Side-chain replacements in an antibody Fv modelled against an ACT domain

The target is an ACT domain-containing protein from a Gammaproteobacteria bacterium.

Target sequence: MVRYLIRLQDLPGTLSDITEAIGDAGGNIVEVSHQRMFSNLSVKDAGLYLTVKTRGASQSQDILQRLMGLSYETTLLQG

Starting Fv, numbered sequentially along each chain: VH: QVQLQESGPGLVEPSGTLSLTCAVSGGSVTSSAAWTWVRQTPGTGLEWIGEIKSSGSTNYNPSLKSRVTISVDKSKNQFSLKLSSVIAADTAAYYCARGNSKGSLLKYWGQGTLVTVSS VL: DIQMTQSPSSLSASVGDRVSITCRASQNILLFLNWYQQKPGKAPKLLINAATNLLSGVPSRVSGSGSGTDFTLTISSLQSEDFATYYCQQYYRNPKTFGQGTKVEIK

All structures and changes in binding described here are computational predictions, not measurements.

The first trial applies VL L31→F + VL Y91→E to the starting design, which serves as the template until a variant outranks it. VL L31, in CDR-L1, grazes the target's Q65, while VL Y91, in CDR-L3, hydrogen-bonds to the target's G69 backbone. The pair is predicted to be severely damaging. The variant cannot be placed reliably on the target. Glutamate may be a poor substitute for tyrosine against an uncharged backbone, but the two effects cannot be separated.

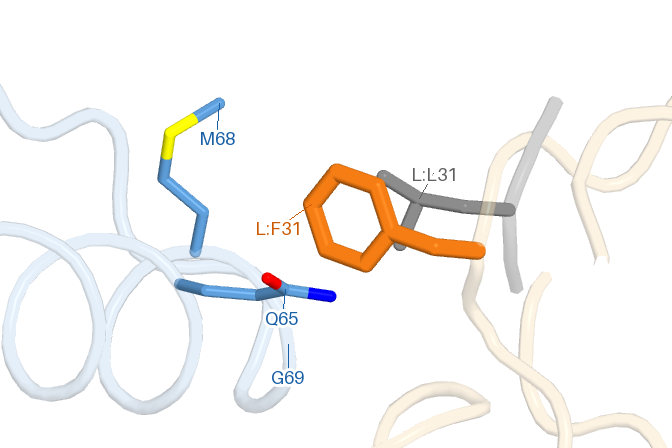
VL L31→F near target Q65, M68 and G69, with the old side chain in gray, the new one in orange and target residues in blue. Dashes in these pictures mark polar contacts in a single prediction; the text goes by what most predictions agree on, which may be fewer bonds.

The second trial makes the replacement VH N100→Y in CDR-H3, where the asparagine hydrogen-bonds to the backbone of target L70. The result is computed to be unfavorable, and the binding mode becomes uncertain. A large ring probably cannot reproduce the short reach of the amide.

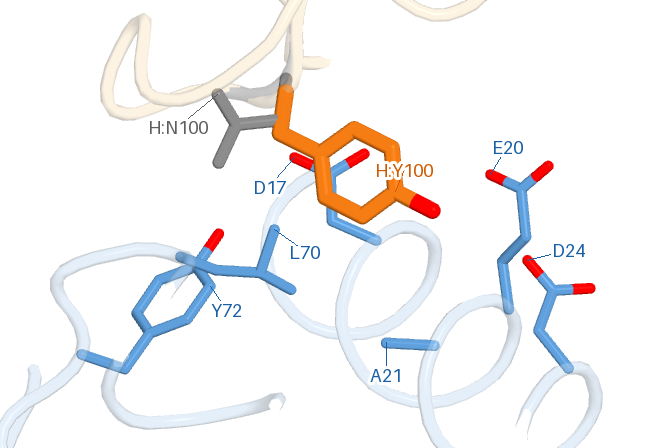
VH N100→Y with target D17, E20, L70 and Y72.

In CDR-H1, VH S32→K replaces a serine that lightly brushes target D10 and G13. This is predicted to be damaging, with no dependable model of the complex. Lysine might seem a natural partner for the nearby aspartate, but there may be too little room for it.

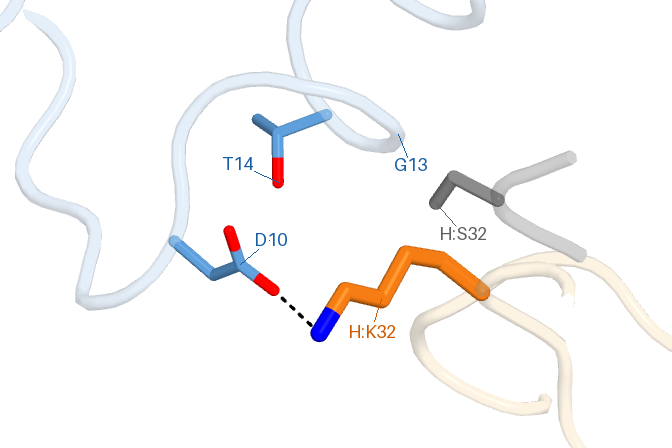
VH S32→K beside target D10, G13 and T14.

The fourth trial combines VH S55→D + VH K102→R + VL A50→Y. VH S55, in CDR-H2, has no persistent contact, VH K102, in CDR-H3, lies against target S71 and Y72, and VL A50, in CDR-L2, just reaches target G69. The combination is predicted to be advantageous and becomes the template.

VH R102 keeps the lysine's packing and adds a hydrogen bond to the target's S71 backbone, while VL Y50 covers target M68 and G69. VH D55 still lacks a steady partner. Elsewhere, VH N100 gains a hydrogen bond to target D17, and VL N49 and VL N53 settle against target G69 and Q65, respectively. The guanidinium's hydrogen-bond donors and the ring's broad face plausibly both help, though neither is tested alone.

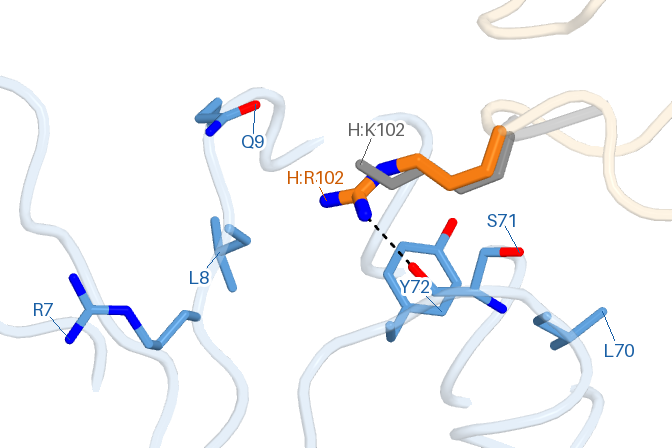
VH K102→R among target Q9, L70, S71 and Y72.

VH S32→G next removes a side chain that, in this template, rests on target G13. The change is computed to be favorable and is carried forward. Glycine only skims target P12 and G13, so added contact does not explain the gain. Taken with the lysine result, it suggests that this position benefits from minimal bulk.

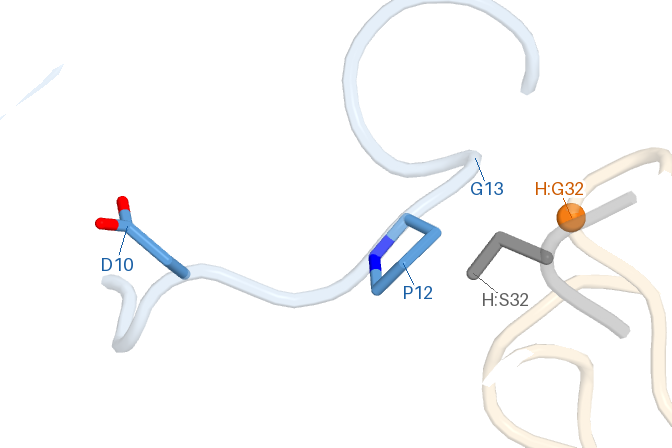
VH S32→G beside target D10, P12 and G13.

The sixth trial, VH S104→Q, lengthens a CDR-H3 residue that lies against target L70 and hydrogen-bonds to both its backbone and target S71. It is predicted to be damaging. Glutamine preserves these contacts, and VH R102 gains a bond to the target's L70 backbone. However, VH N100 loses its hold on that leucine, and VH R102 no longer packs against target S71. The longer side chain appears to disturb its neighbors.

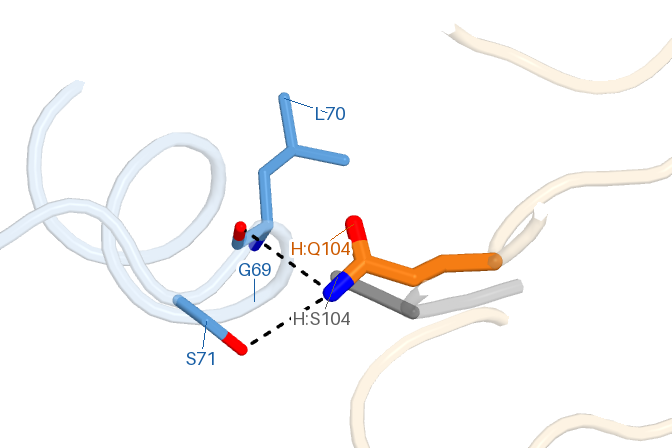
VH S104→Q with target G69, L70 and S71.

VH N100→M + VL Y91→S alters two contacts with the target's backbone. The asparagine now bridges target D17 and L70, and the tyrosine bonds to target G69. Together the replacements are computed to be highly unfavorable, leaving no trustworthy placement. Methionine lacks the amide's hydrogen-bonding ability and serine lacks the tyrosine's reach, so either could be responsible.

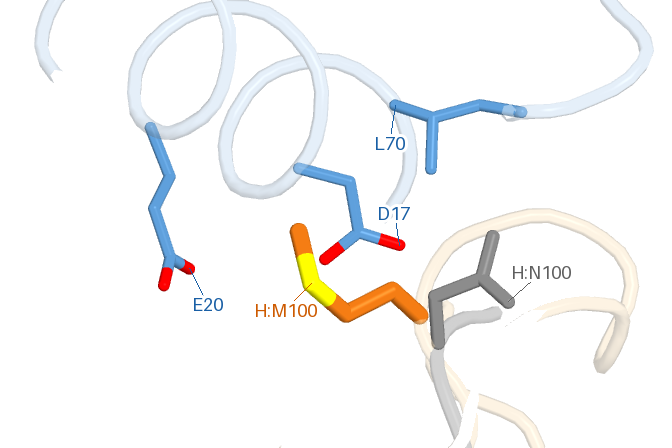
VH N100→M near target D17, E20 and L70.

The eighth trial, VH N100→P + VH S104→I + VH L105→I, changes CDR-H3 residues that all touch target L70, the first two also through hydrogen bonds. The set is predicted to be very damaging, and the model finds no convincing complex. Polar side chains are lost, and proline and the β-branched isoleucines may also distort the loop.

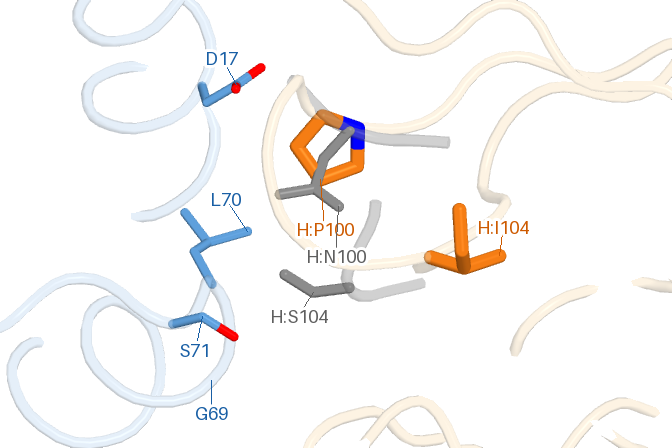
VH N100→P + VH S104→I with target D17, G69, L70 and S71.

VH S101→R + VH S104→T + VL Y50→F follows. VH S101 sits against target G13 and hydrogen-bonds to target D17 and Y72, VH S104 engages target L70 and S71, and VL Y50 covers target M68 and G69. The outcome is computed to be strongly unfavorable, with the Fv's position unresolved. Crowding by arginine is one plausible cause, although the two subtler replacements may contribute.

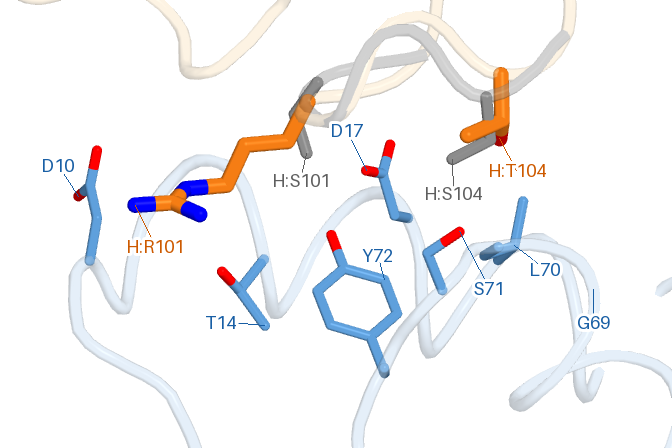
VH S101→R + VH S104→T with target D17, L70, S71 and Y72.

The tenth trial pairs VH S101→A + VL L55→Q. The serine bonds to target D17 and Y72 through its hydroxyl, whereas the CDR-L2 leucine has no lasting contact. This pair is predicted to be advantageous, and both replacements enter the template.

VH A101 gives up the hydroxyl's bonds but retains the packing against target G13 and a backbone hydrogen bond to target D17. VL Q55 remains without a steady contact. The hydroxyl thus seems dispensable, perhaps because its bonds do not repay the cost of shedding water, but the contacts do not show which replacement brings the gain.

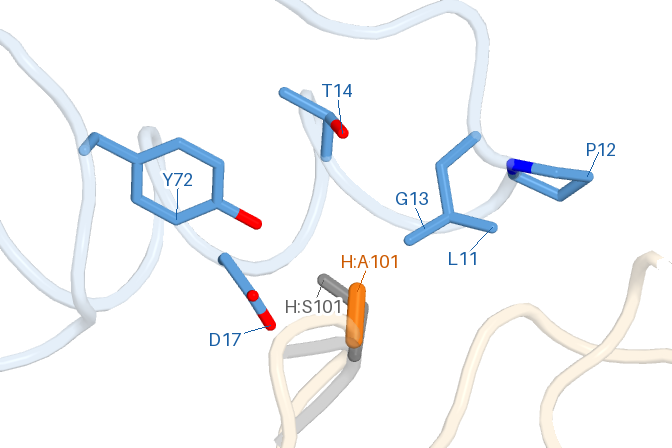
VH S101→A with target G13, T14, D17 and Y72.

In VH A101→L + VL Y50→F, the alanine being replaced touches target G13 and D17, and the tyrosine now spans target Q65, M68 and G69. The prediction is that the pair is severely damaging. Leucine keeps the alanine's contacts and reaches target D10, but VH S54 loses contact with target P12, and phenylalanine no longer meets target Q65. Extra bulk may push the target's loop away, and the missing hydroxyl may matter too.

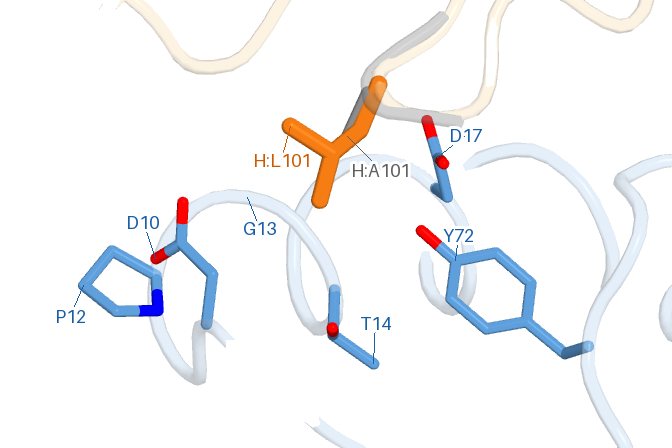
VH A101→L with target D10, P12, G13 and D17.

The twelfth trial is VH S54→G + VL N49→G + VL Y91→R. VH S54 rests against target P12, while the framework residue VL N49 and VL Y91 both hydrogen-bond to the target's G69 backbone. It is computed to be highly unfavorable, and no reliable arrangement emerges. Changing both partners of that glycine together may remove an anchor for VL.

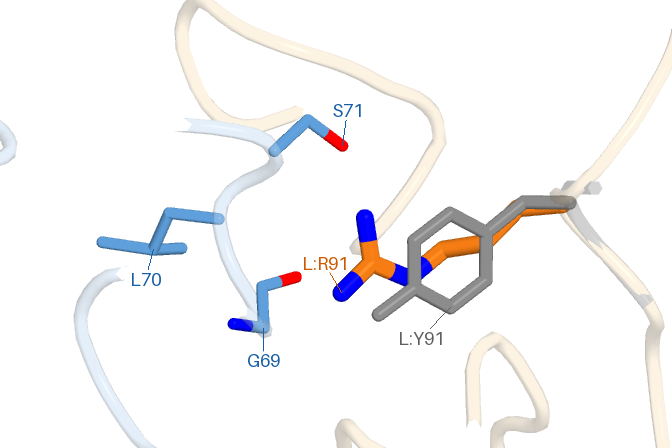
VL Y91→R near target G69, L70 and S71, with the variant superimposed on the earlier design's pose.

VL S56→R alters a CDR-L2 serine with no regular target contact. The replacement is predicted to be tolerated, with essentially no change, and is not adopted. Arginine forms a salt bridge with target D24, but an exposed ion pair at the rim probably gains little once competition from water and lost flexibility are counted.

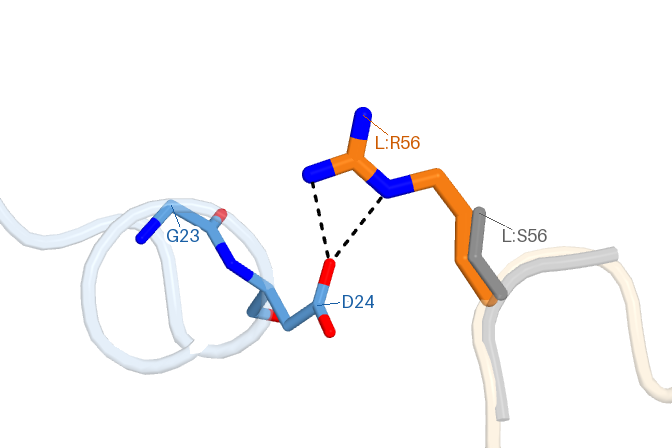
VL S56→R beside target G23 and D24.

The fourteenth trial introduces VH A101→S + VH R102→G. The alanine contacts target G13 and D17, and the arginine lies along target S71 and Y72, bonding to the backbone of the former. This is predicted to be strongly damaging.

Serine recovers its bonds to target D17 and Y72, but glycine hardly reaches the tyrosine. VL T52 and VL N53 gain bonds to target Q65, yet VH S54 loses target P12, VH N100 its bond to target D17, and VH S104 its bond to target S71. Since earlier templates accommodate the serine, removal of the arginine is the likelier main cause.

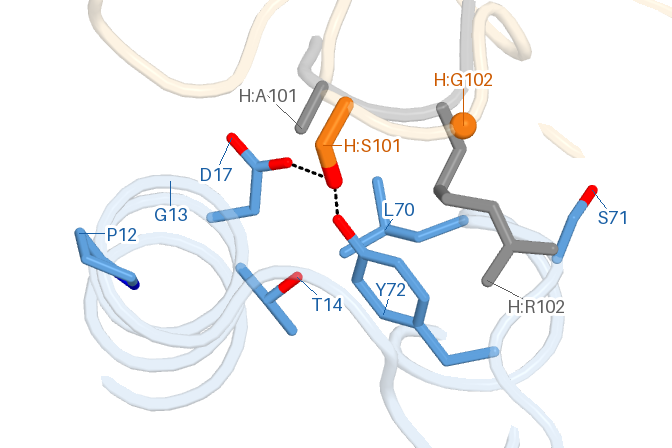
VH A101→S + VH R102→G with target G13, D17, S71 and Y72.

VH D55→W + VH R102→K + VL Y50→M revisits the positions of the fourth trial. The aspartate by now touches target L11, the arginine holds target S71 and Y72, and the tyrosine covers target Q65, M68 and G69. The set is computed to be very unfavorable. Tryptophan extends to target P12, which VH S54 no longer contacts. Lysine misses the backbone bond to target S71, and methionine misses target Q65. Added hydrophobic surface apparently does not offset these losses.

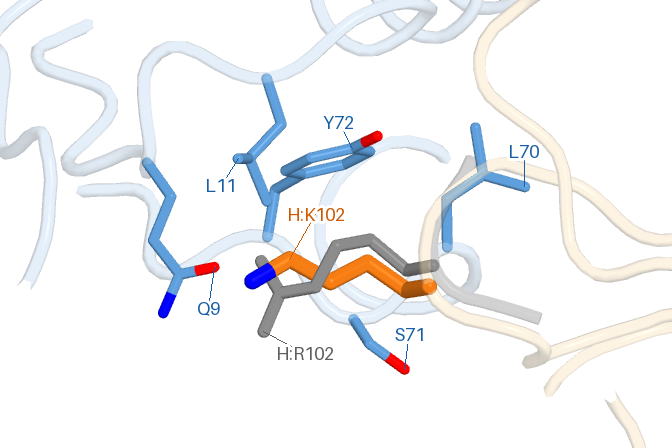
VH R102→K with target Q9, L11, S71 and Y72.

The sixteenth trial combines VH R102→M + VH S104→R + VL F32→Y. The two VH residues share the target's L70–Y72 segment, and the CDR-L1 phenylalanine grazes target M68. The combination is predicted to be damaging. VH M102 retains only target Y72, and VL Y32 makes glancing contact with target M68 and S71. VH R104 still bonds to target S71, but neither it nor VH N100 bonds to the target's L70 backbone. Positive charge shifted along the loop does not seem to replace these interactions.

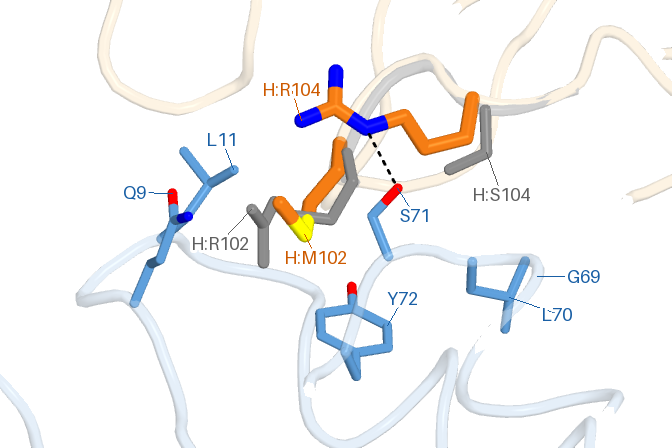
VH R102→M + VH S104→R with target L70, S71 and Y72.

VH S104→T, now made alone, adds a methyl group to the serine that hydrogen-bonds to target L70 and S71. It is computed to be unfavorable. Threonine still touches target L70 but forms neither bond, and VH N100 also loses contact with that leucine. As with glutamine and arginine, a larger residue seems to upset a closely fitted network.

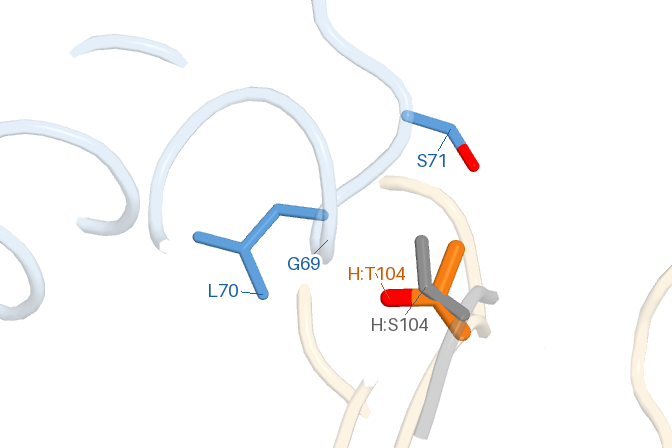
VH S104→T with target G69, L70 and S71.

The best design is therefore that of the tenth trial, carrying VH S32→G + VH S55→D + VH S101→A + VH K102→R + VL A50→Y + VL L55→Q. Its predicted binding is far better than that of the starting Fv, although confidence in the modelled interface is only moderate.

Its sequence is: VH: QVQLQESGPGLVEPSGTLSLTCAVSGGSVTSGAAWTWVRQTPGTGLEWIGEIKSDGSTNYNPSLKSRVTISVDKSKNQFSLKLSSVIAADTAAYYCARGNARGSLLKYWGQGTLVTVSS VL: DIQMTQSPSSLSASVGDRVSITCRASQNILLFLNWYQQKPGKAPKLLINYATNLQSGVPSRVSGSGSGTDFTLTISSLQSEDFATYYCQQYYRNPKTFGQGTKVEIK

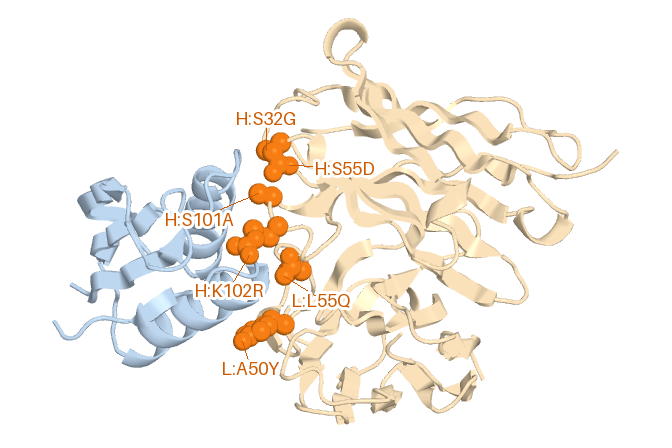
The final complex, with the target in pale blue, the Fv in pale orange and side chains that differ from the start as orange spheres.

The predictions favor a binder that satisfies the target's backbone from G69 to S71, where a helix gives way to a loop. In CDR-H3, this calls for a compact amide at VH N100, bridging target D17 and L70, and a small, unbranched hydroxyl side chain at VH S104. A long hydrogen-bond donor at VH R102 appears to suit target S71 and Y72. VL N49 and VL Y91 bond to target G69, and VL Y50 spreads a ring over the helix, although the evidence for these four residues comes only from combined replacements. VH L105 against target L70, the salt bridge from VH K107 to target E20, and the backbone-mediated bonds of VL N53 and VL L54 to target Q65 and R66 provide support that is not tested separately.

Facing target P12 and G13, the predictions prefer very small residues, glycine at VH 32 and alanine at VH 101. They argue against bulk at those positions or at VH 104, against giving up backbone hydrogen bonds for hydrophobic surface, and against expecting a peripheral salt bridge alone to improve binding.